# Editing a minibinder against a stress responsive alpha-beta barrel protein

The target was a stress responsive alpha-beta barrel domain-containing protein from Bacillota.

Target sequence: MIKHIVAWNFKEEISQEENCNNAKKVKEELEGLKAKIKEIRTIEVIIEPLKSGSFDVVLVSEFDSVETLQAYQIHEEHLRVSSFVGSVLRNRKCIDYEI

Starting binder sequence: GSGMSNREIYEEMMRRLRERFKDKFPEEFFDNMVFDIDVEQMSRELLFELGERIYRFLKRNAQ

Predicted starting complex, target first:
Amino acid sequence: MIKHIVAWNFKEEISQEENCNNAKKVKEELEGLKAKIKEIRTIEVIIEPLKSGSFDVVLVSEFDSVETLQAYQIHEEHLRVSSFVGSVLRNRKCIDYEI
Amino acid sequence: GSGMSNREIYEEMMRRLRERFKDKFPEEFFDNMVFDIDVEQMSRELLFELGERIYRFLKRNAQ
Repeated sequence: MIKHIVAWNFKEEISQEENCNNAKKVKEELEGLKAKIKEIRTIEVIIEPLKSGSFDVVLVSEFDSVETLQAYQIHEEHLRVSSFVGSVLRNRKCIDYEI
Repeated sequence: GSGMSNREIYEEMMRRLRERFKDKFPEEFFDNMVFDIDVEQMSRELLFELGERIYRFLKRNAQ
């Protein structure tokens, strides 16, 4: 079992209201991949993390193996969503580990 | 050369795709597409498959 955690920040030039709306869309699009990409075991996007943390949007997901994680990343639906995420978020950090 | 990292190979693939499709997509589209993809841990074979999938995606969406 692979835990895939990704975190991002808002872009500095985007207003707070627009960032709020974009975060909701990011959550909708990423969580919606569960129905489209069979390799995803679980997926959740956190758009209001506690202010004590350093990131504005967090993805928490699980995959059966490195192979299914990689199949997810190259899936055409993920490519589409990745394009949107990159347009509205910055400073991507990723933590992958086996459980 | 043969010593290129996956990141370097991926960036060169994206540079070529950007040039090929530059009149079909805004410049920032290409930067955004690579944003959420982890390439460093891929096999070289998977990296080239990713390039082919990105090409197909761009071609399909360039109309």

All structures and binding effects described here were predicted by computation, and none was measured in an experiment.

## Helices 2 and 3 of the binder

The first mutant applied F35I/E49I/R53L/R56Y to the starting design, the initial parent. Binder Phe35 had rested against target Trp8, Val85, Gly86, Arg90 and Arg92. Binder Arg53 had lain on target Ile74, while Glu49 and Arg56 grazed target Ile74 and Glu76, respectively. Modelled with the target, the mutant seemed a far weaker binder and was dropped. No reliable pose emerged, so the loss could not be traced to any one edit.

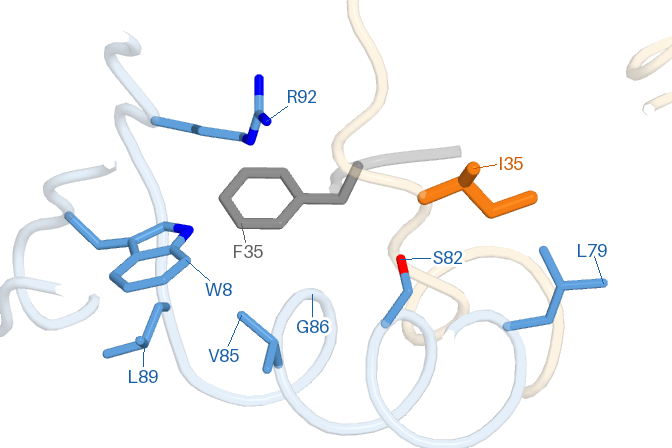
F35I overlaid on the parent's pose, with the old side chain gray, the new one orange and target residues, including Trp8, Val85 and Arg92, blue. The close-ups each come from a single predicted structure, whose polar contacts are dashed; only those that persist from model to model count as bonds in the text.

N32L/D36F changed helix 2. Binder Asn32 had touched target Ser83, Gly86 and Ser87, and Asp36 had hydrogen-bonded to target His78 and Ser82 and formed a salt bridge with Arg92. The pair was predicted to reduce affinity greatly, and the parent stayed. The binder could not be placed with confidence, perhaps because greasy side chains now faced polar groups they could not satisfy.

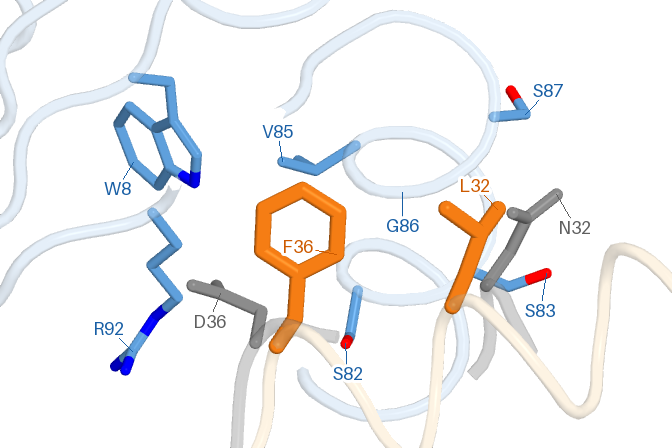
N32L/D36F overlaid on the parent's pose, near target Ser82, Ser83, Gly86 and Arg92.

R53N shortened a helix 3 residue that had leaned on target Ile74. The mutant's predicted grip was tighter than before, and it became the parent. Binder Asn53 hydrogen-bonded to the backbone of target Ile74 and touched Glu76. The pose shifted, bringing binder Phe35, Glu49 and Arg56 against target Ser82, Ile74 and Glu76, respectively. The short amide probably let the helix settle where it could reach the target's main chain.

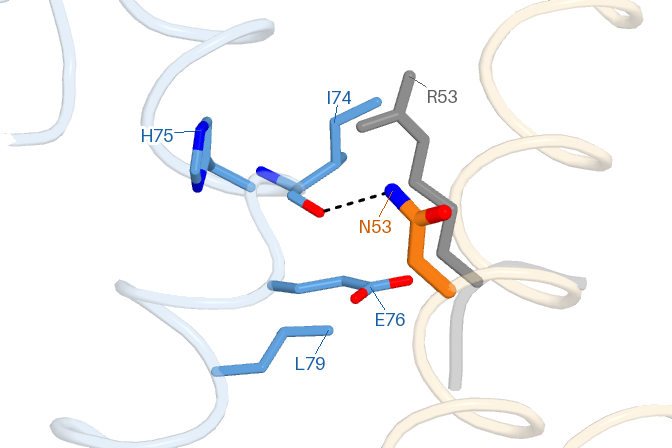
R53N beside target Ile74, His75, Glu76 and Leu79.

Next came R16E/I37L/L46I/E49K. Binder Arg16 had made no lasting contact, Ile37 had touched target Gln73, Leu46 had covered target Gln70 and Ile74, and Glu49 had also met Ile74. The computed outcome was a complex about as stable as before, so the parent was kept. Binder Leu37 and Lys49 held the same partners, Ile46 only brushed its own, and Gln41 gained a backbone hydrogen bond to target Gln70. Small gains and losses may have cancelled.

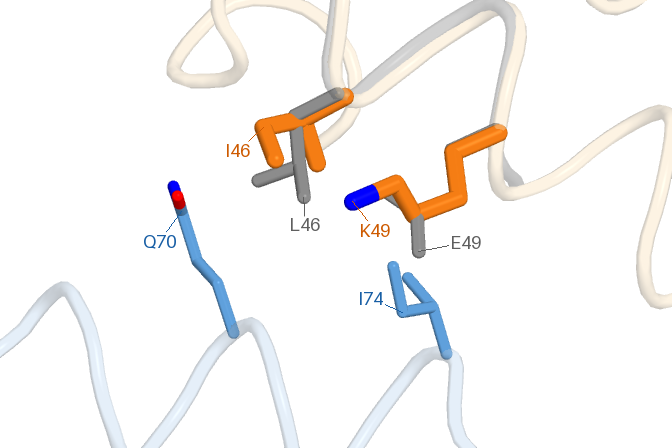
L46I and E49K next to target Gln70 and Ile74.

F35E/Q41S replaced binder Phe35, by then against target Leu79 and Ser82, and loop residue Gln41, which had skimmed target Gln70. In the modelled complex this appeared a stronger binder, and it was carried forward. Binder Ser41 hydrogen-bonded to target Gln70 through both backbone and side chain, and Glu35 lay against target Arg92. Target Ser83 gained binder Phe29 and lost Phe57. A better anchored loop or an acid near the arginine could account for the gain.

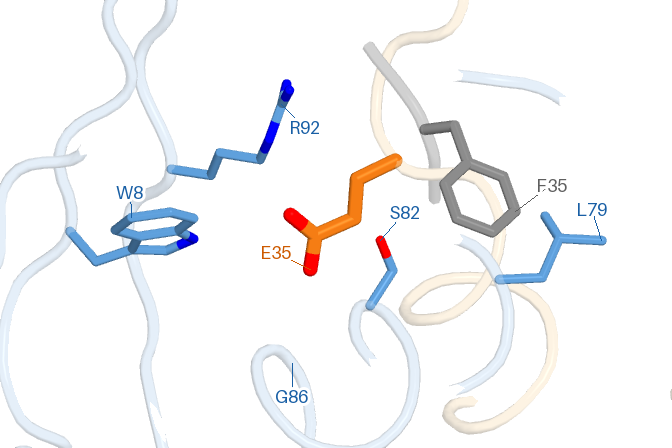
F35E among target Trp8, Leu79, Ser82 and Arg92.

## Around target Glu76, Leu79 and Arg92

N53R/R60K altered binder Asn53, which had bonded to the target's Ile74 backbone and touched Glu76, and Arg60, which had formed a salt bridge with that glutamate. The change was predicted to lower affinity and was not kept. Binder Arg53 merely rested on target Ile74, Glu49 lost its contact there, and Lys60 found no steady partner. The result agreed with the earlier benefit of Asn53, and suggested that positive charge alone might not preserve the bridge from position 60.

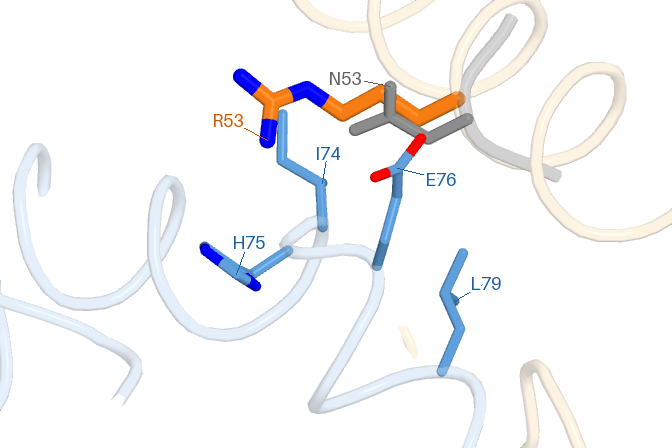
N53R beside target Ile74, His75 and Glu76.

D36T/R56Y replaced two charged residues: binder Asp36 had paired with target Arg92, and binder Arg56 with target Glu76. The modelled grip was looser, and the parent stood. Binder Thr36 still touched target Arg92, but Tyr56 hardly reached Glu76. Losing these salt bridges probably outweighed a new one between binder Glu28 and target Lys11.

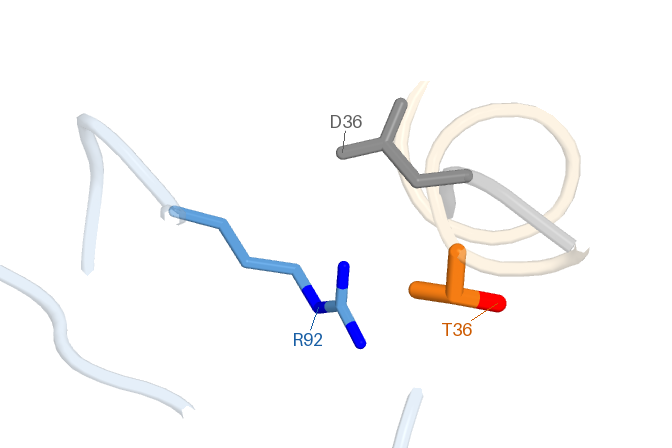
D36T next to target Arg92.

I37H/F57K changed binder Ile37, in faint contact with target Gln73, and Phe57, which had lain across target Leu79 and Arg80. The predicted outcome was a strongly destabilized complex, and the edits were discarded. There was no trustworthy pose to inspect. A lysine might both surrender the ring's packing and repel target Arg80, though binder His37 could also have contributed.

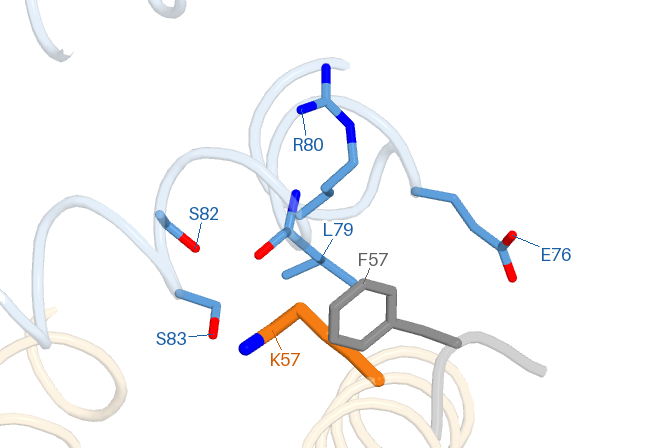
F57K near target Glu76, Leu79, Arg80 and Ser83.

In E11I/E27D/D36Q/I54L, the first two binder positions had lacked steady target contacts, Asp36 had paired with target Arg92, and Ile54 had just reached target Leu79. Modelled in complex, the mutant looked a stronger binder and became the parent. Binder Gln36 hydrogen-bonded to target Trp8 and lay against Ser82 and Gly86. Binder Leu54 and Ile37 closed onto target Leu79, and Met33 onto target Ser82 and Ser83. Binder positions 11 and 27 stayed out of contact, so glutamine's longer reach and leucine's shape were the likelier causes, although neither was tested alone.

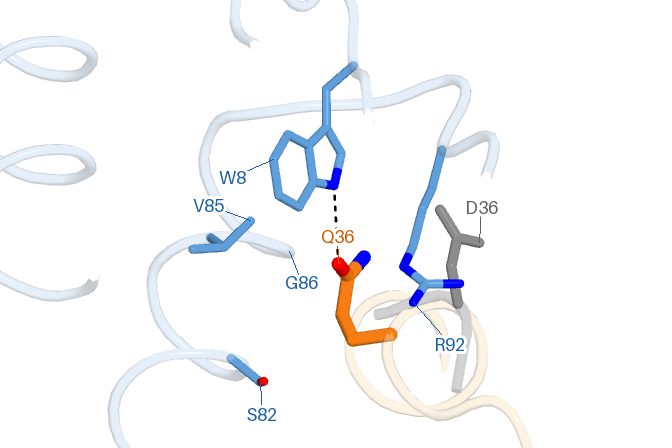
D36Q, with the old binder overlaid on the new pose, near target Trp8, Ser82, Gly86 and Arg92.

L50V/F57R edited binder Leu50, which had spanned target Ile74 and Leu79, and Phe57, then against target Arg80 and Ser83. The pair was computed to cut affinity sharply and was rejected. Binder Val50 kept only target Ile74, while Arg57 touched target Leu79 and Arg80, putting positive charges close together. Shorter reach and repulsion were both plausible costs.

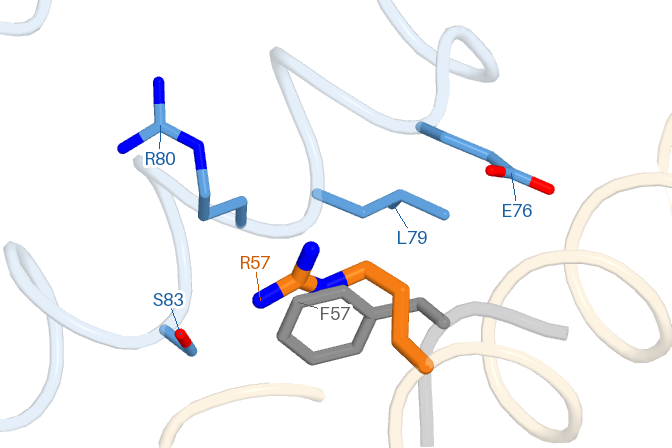
F57R beside target Leu79, Arg80 and Ser83.

## The binder's interface loop and its flanking helices

D38P changed a loop aspartate that had hydrogen-bonded to target Gln73 and formed a salt bridge with Arg92, while sitting near the like-charged target Asp96. The predicted hold was far looser, and the parent remained. Binder Pro38 simply rested on target Gln73, and the bond from binder Gln36 to target Trp8 vanished. Proline cannot replace the carboxylate's polar interactions, and its rigid backbone may also have disturbed the neighbouring helix.

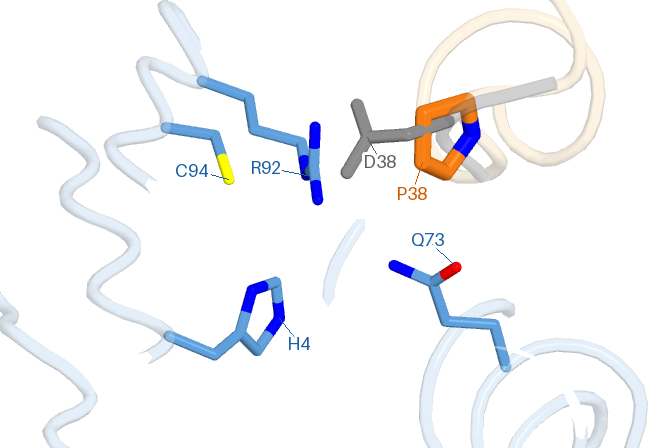
D38P among target His4, Gln73, Arg92 and Cys94.

Q36Y/E49I/L54I/R56Y followed. Binder Gln36 had engaged target Trp8, Ser82 and Gly86, while binder Glu49, Leu54 and Arg56 had met target Ile74, Leu79 and Glu76, respectively. The edits greatly destabilized the modelled complex and were dropped. Binder Tyr36 lay on target Arg92 without the Trp8 bond, Ile54 retained target Leu79, and Ile49 and Tyr56 scarcely met their partners. Binder Asn32 left target Gly86 and Met33 left target Ser82, although binder Glu28 paired with target Lys11. A bulky ring at position 36 may have displaced helix 2, compounding the lost Glu76 salt bridge.

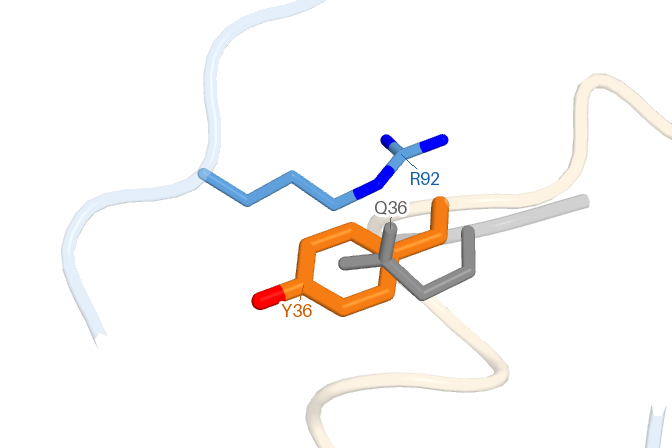
Q36Y near target Arg92, with the old binder overlaid on the new pose.

D23G/L46I changed binder Asp23, in another loop and without steady target contact, and Leu46, which had covered target Gln70 and Ile74. The modelled mutant seemed to bind more strongly and was adopted as parent. Binder Gly23 remained out of contact, Ile46 kept target Ile74, and binder Met42 took up packing against target Gln70. L46I had brought no net gain in its earlier combination, so the benefit might have depended on the changed surroundings or on glycine easing the loop's conformation.

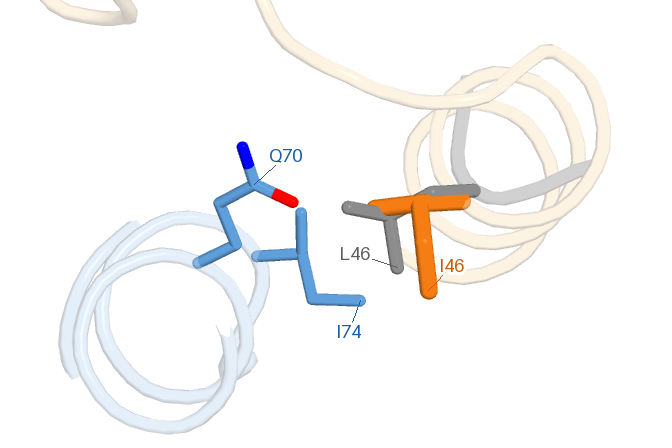
L46I beside target Gln70 and Ile74.

## The target's helical face from Gln70 to Ser87

M33Q/L54V altered binder Met33, which had nestled against target Leu79, Ser82 and Ser83, and Leu54, also on Leu79. A large fall in affinity was predicted, so the parent was retained. Binder Gln33 only grazed that patch, though Val54 still touched target Leu79. Binder Asn32 lost its bond to target Gly86, and binder Ile37 and Met42 left target Leu79 and Gln70. Binder Glu28 again paired with target Lys11. Less hydrophobic bulk at the centre probably loosened the surrounding interface.

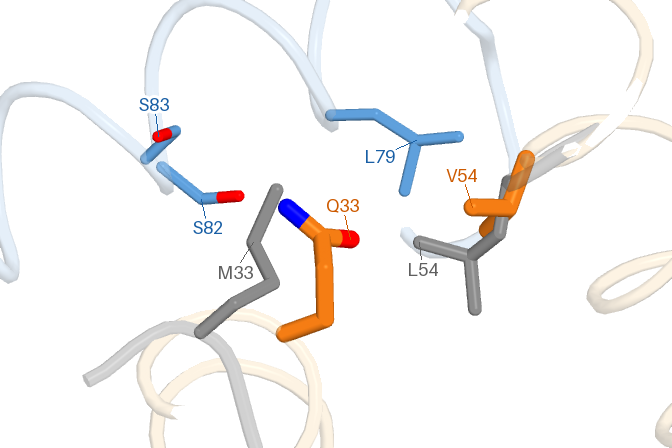
M33Q/L54V near target Leu79, Ser82 and Ser83.

E49D/L50P/F57M/R60E ran along helix 3. Binder Glu49 had touched target Ile74, Leu50 target Ile74 and Leu79, and Phe57 target Arg80 and Ser83, while Arg60 had paired with target Glu76. The computed grip was much looser, and the mutant was set aside. No dependable pose was found. Proline could have broken the helix and binder Glu60 could have repelled target Glu76, but the effects could not be separated.

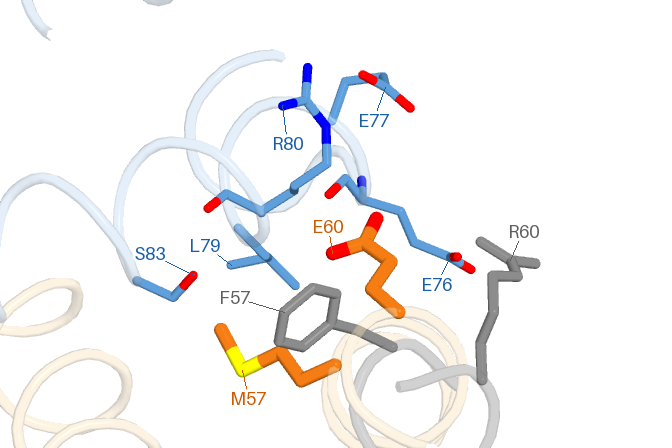
F57M and R60E overlaid on the parent's pose, near target Glu76, Glu77, Arg80 and Ser83.

N32S/L50I replaced binder Asn32, which had touched target Gly86 and bonded to its backbone, and Leu50, between target Ile74 and Leu79. The predicted outcome was a far less stable complex, and neither edit was kept. Binder Ser32 still touched target Gly86 but bonded to the Ser82 backbone instead. Binder Ile50 missed target Leu79, and Ser41 lost a hydrogen bond to target Gln70. As with valine, a beta-branched residue at position 50 seemed poorly shaped to reach Leu79, though the serine may have shared the cost.

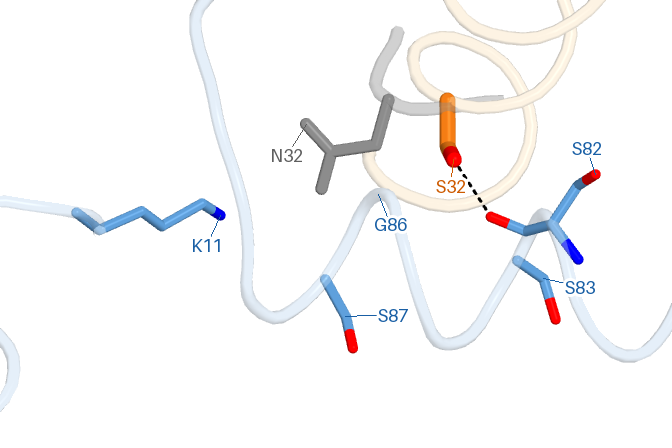
N32S among target Ser82, Ser83, Gly86 and Ser87.

M42L/F57L changed binder Met42, against target Gln70 and Ile74, and Phe57, against target Arg80 and Ser83. In the model this appeared a much weaker binder, and the parent stayed. Binder Leu42 kept only target Gln70, and Leu57 met target Leu79 and Arg80 but not Ser83. Binder Asn32 picked up target Ser87, but it and Ser41 lost hydrogen bonds to target Gly86 and Gln70, respectively. Both replacements were hydrophobic, which suggested that length or shape mattered at one or both sites.

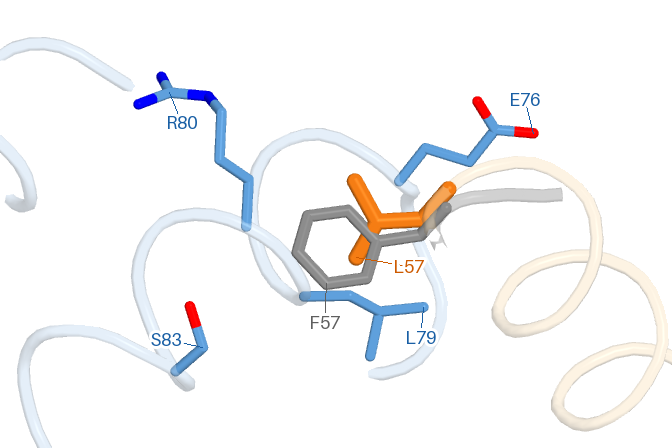
F57L beside target Leu79, Arg80 and Ser83.

E49K reversed the charge of a binder residue lying on target Ile74. The edit was predicted to be roughly neutral for affinity and was not carried forward. Binder Lys49 made the same contact, probably through the aliphatic stretch that both side chains share.

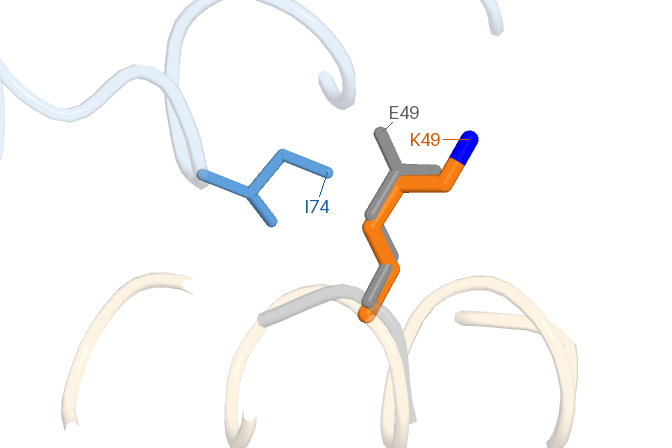
E49K next to target Ile74.

## The whole interface

The best design was the parent formed by D23G/L46I, and it was predicted to bind far better than the start. It carried E11I/D23G/E27D/F35E/D36Q/Q41S/L46I/R53N/I54L.

Final binder sequence: GSGMSNREIYIEMMRRLRERFKGKFPDEFFDNMVEQIDVESMSREILFELGENLYRFLKRNAQ

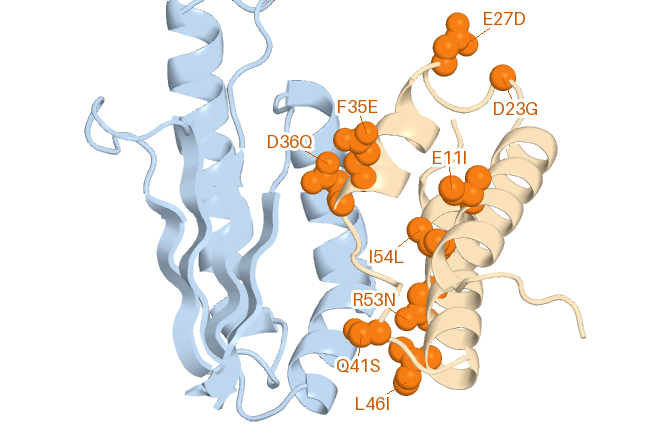
The final complex, with the target pale blue, the binder pale orange and side chains that differ from the start as orange spheres.

The predictions favored closely fitted hydrophobic cover for target Ile74 and Leu79, supplied by binder Met33, Ile37, Met42, Ile46, Leu50 and Leu54, with the ring of Phe57 against target Arg80 and Ser83. Around this they favored polar side chains of suitable reach. The clearest cases, each tested alone, were binder Asn53 for the target's Ile74 backbone and Asp38, over proline, for target Gln73 and Arg92. Combined edits also supported binder Asn32 for target Gly86, Gln36 for target Trp8, Ser41 for target Gln70, and Arg56 and Arg60 for target Glu76. Binder position 49 accepted either charge, and position 35 did not need a ring.

Mostly on the evidence of combined edits, the predictions disfavored aromatics at binder position 36, beta-branched residues at 50 and 54, a polar residue at 33, replacement of Phe57, loss of the arginines facing target Glu76, and proline at 38 or 50.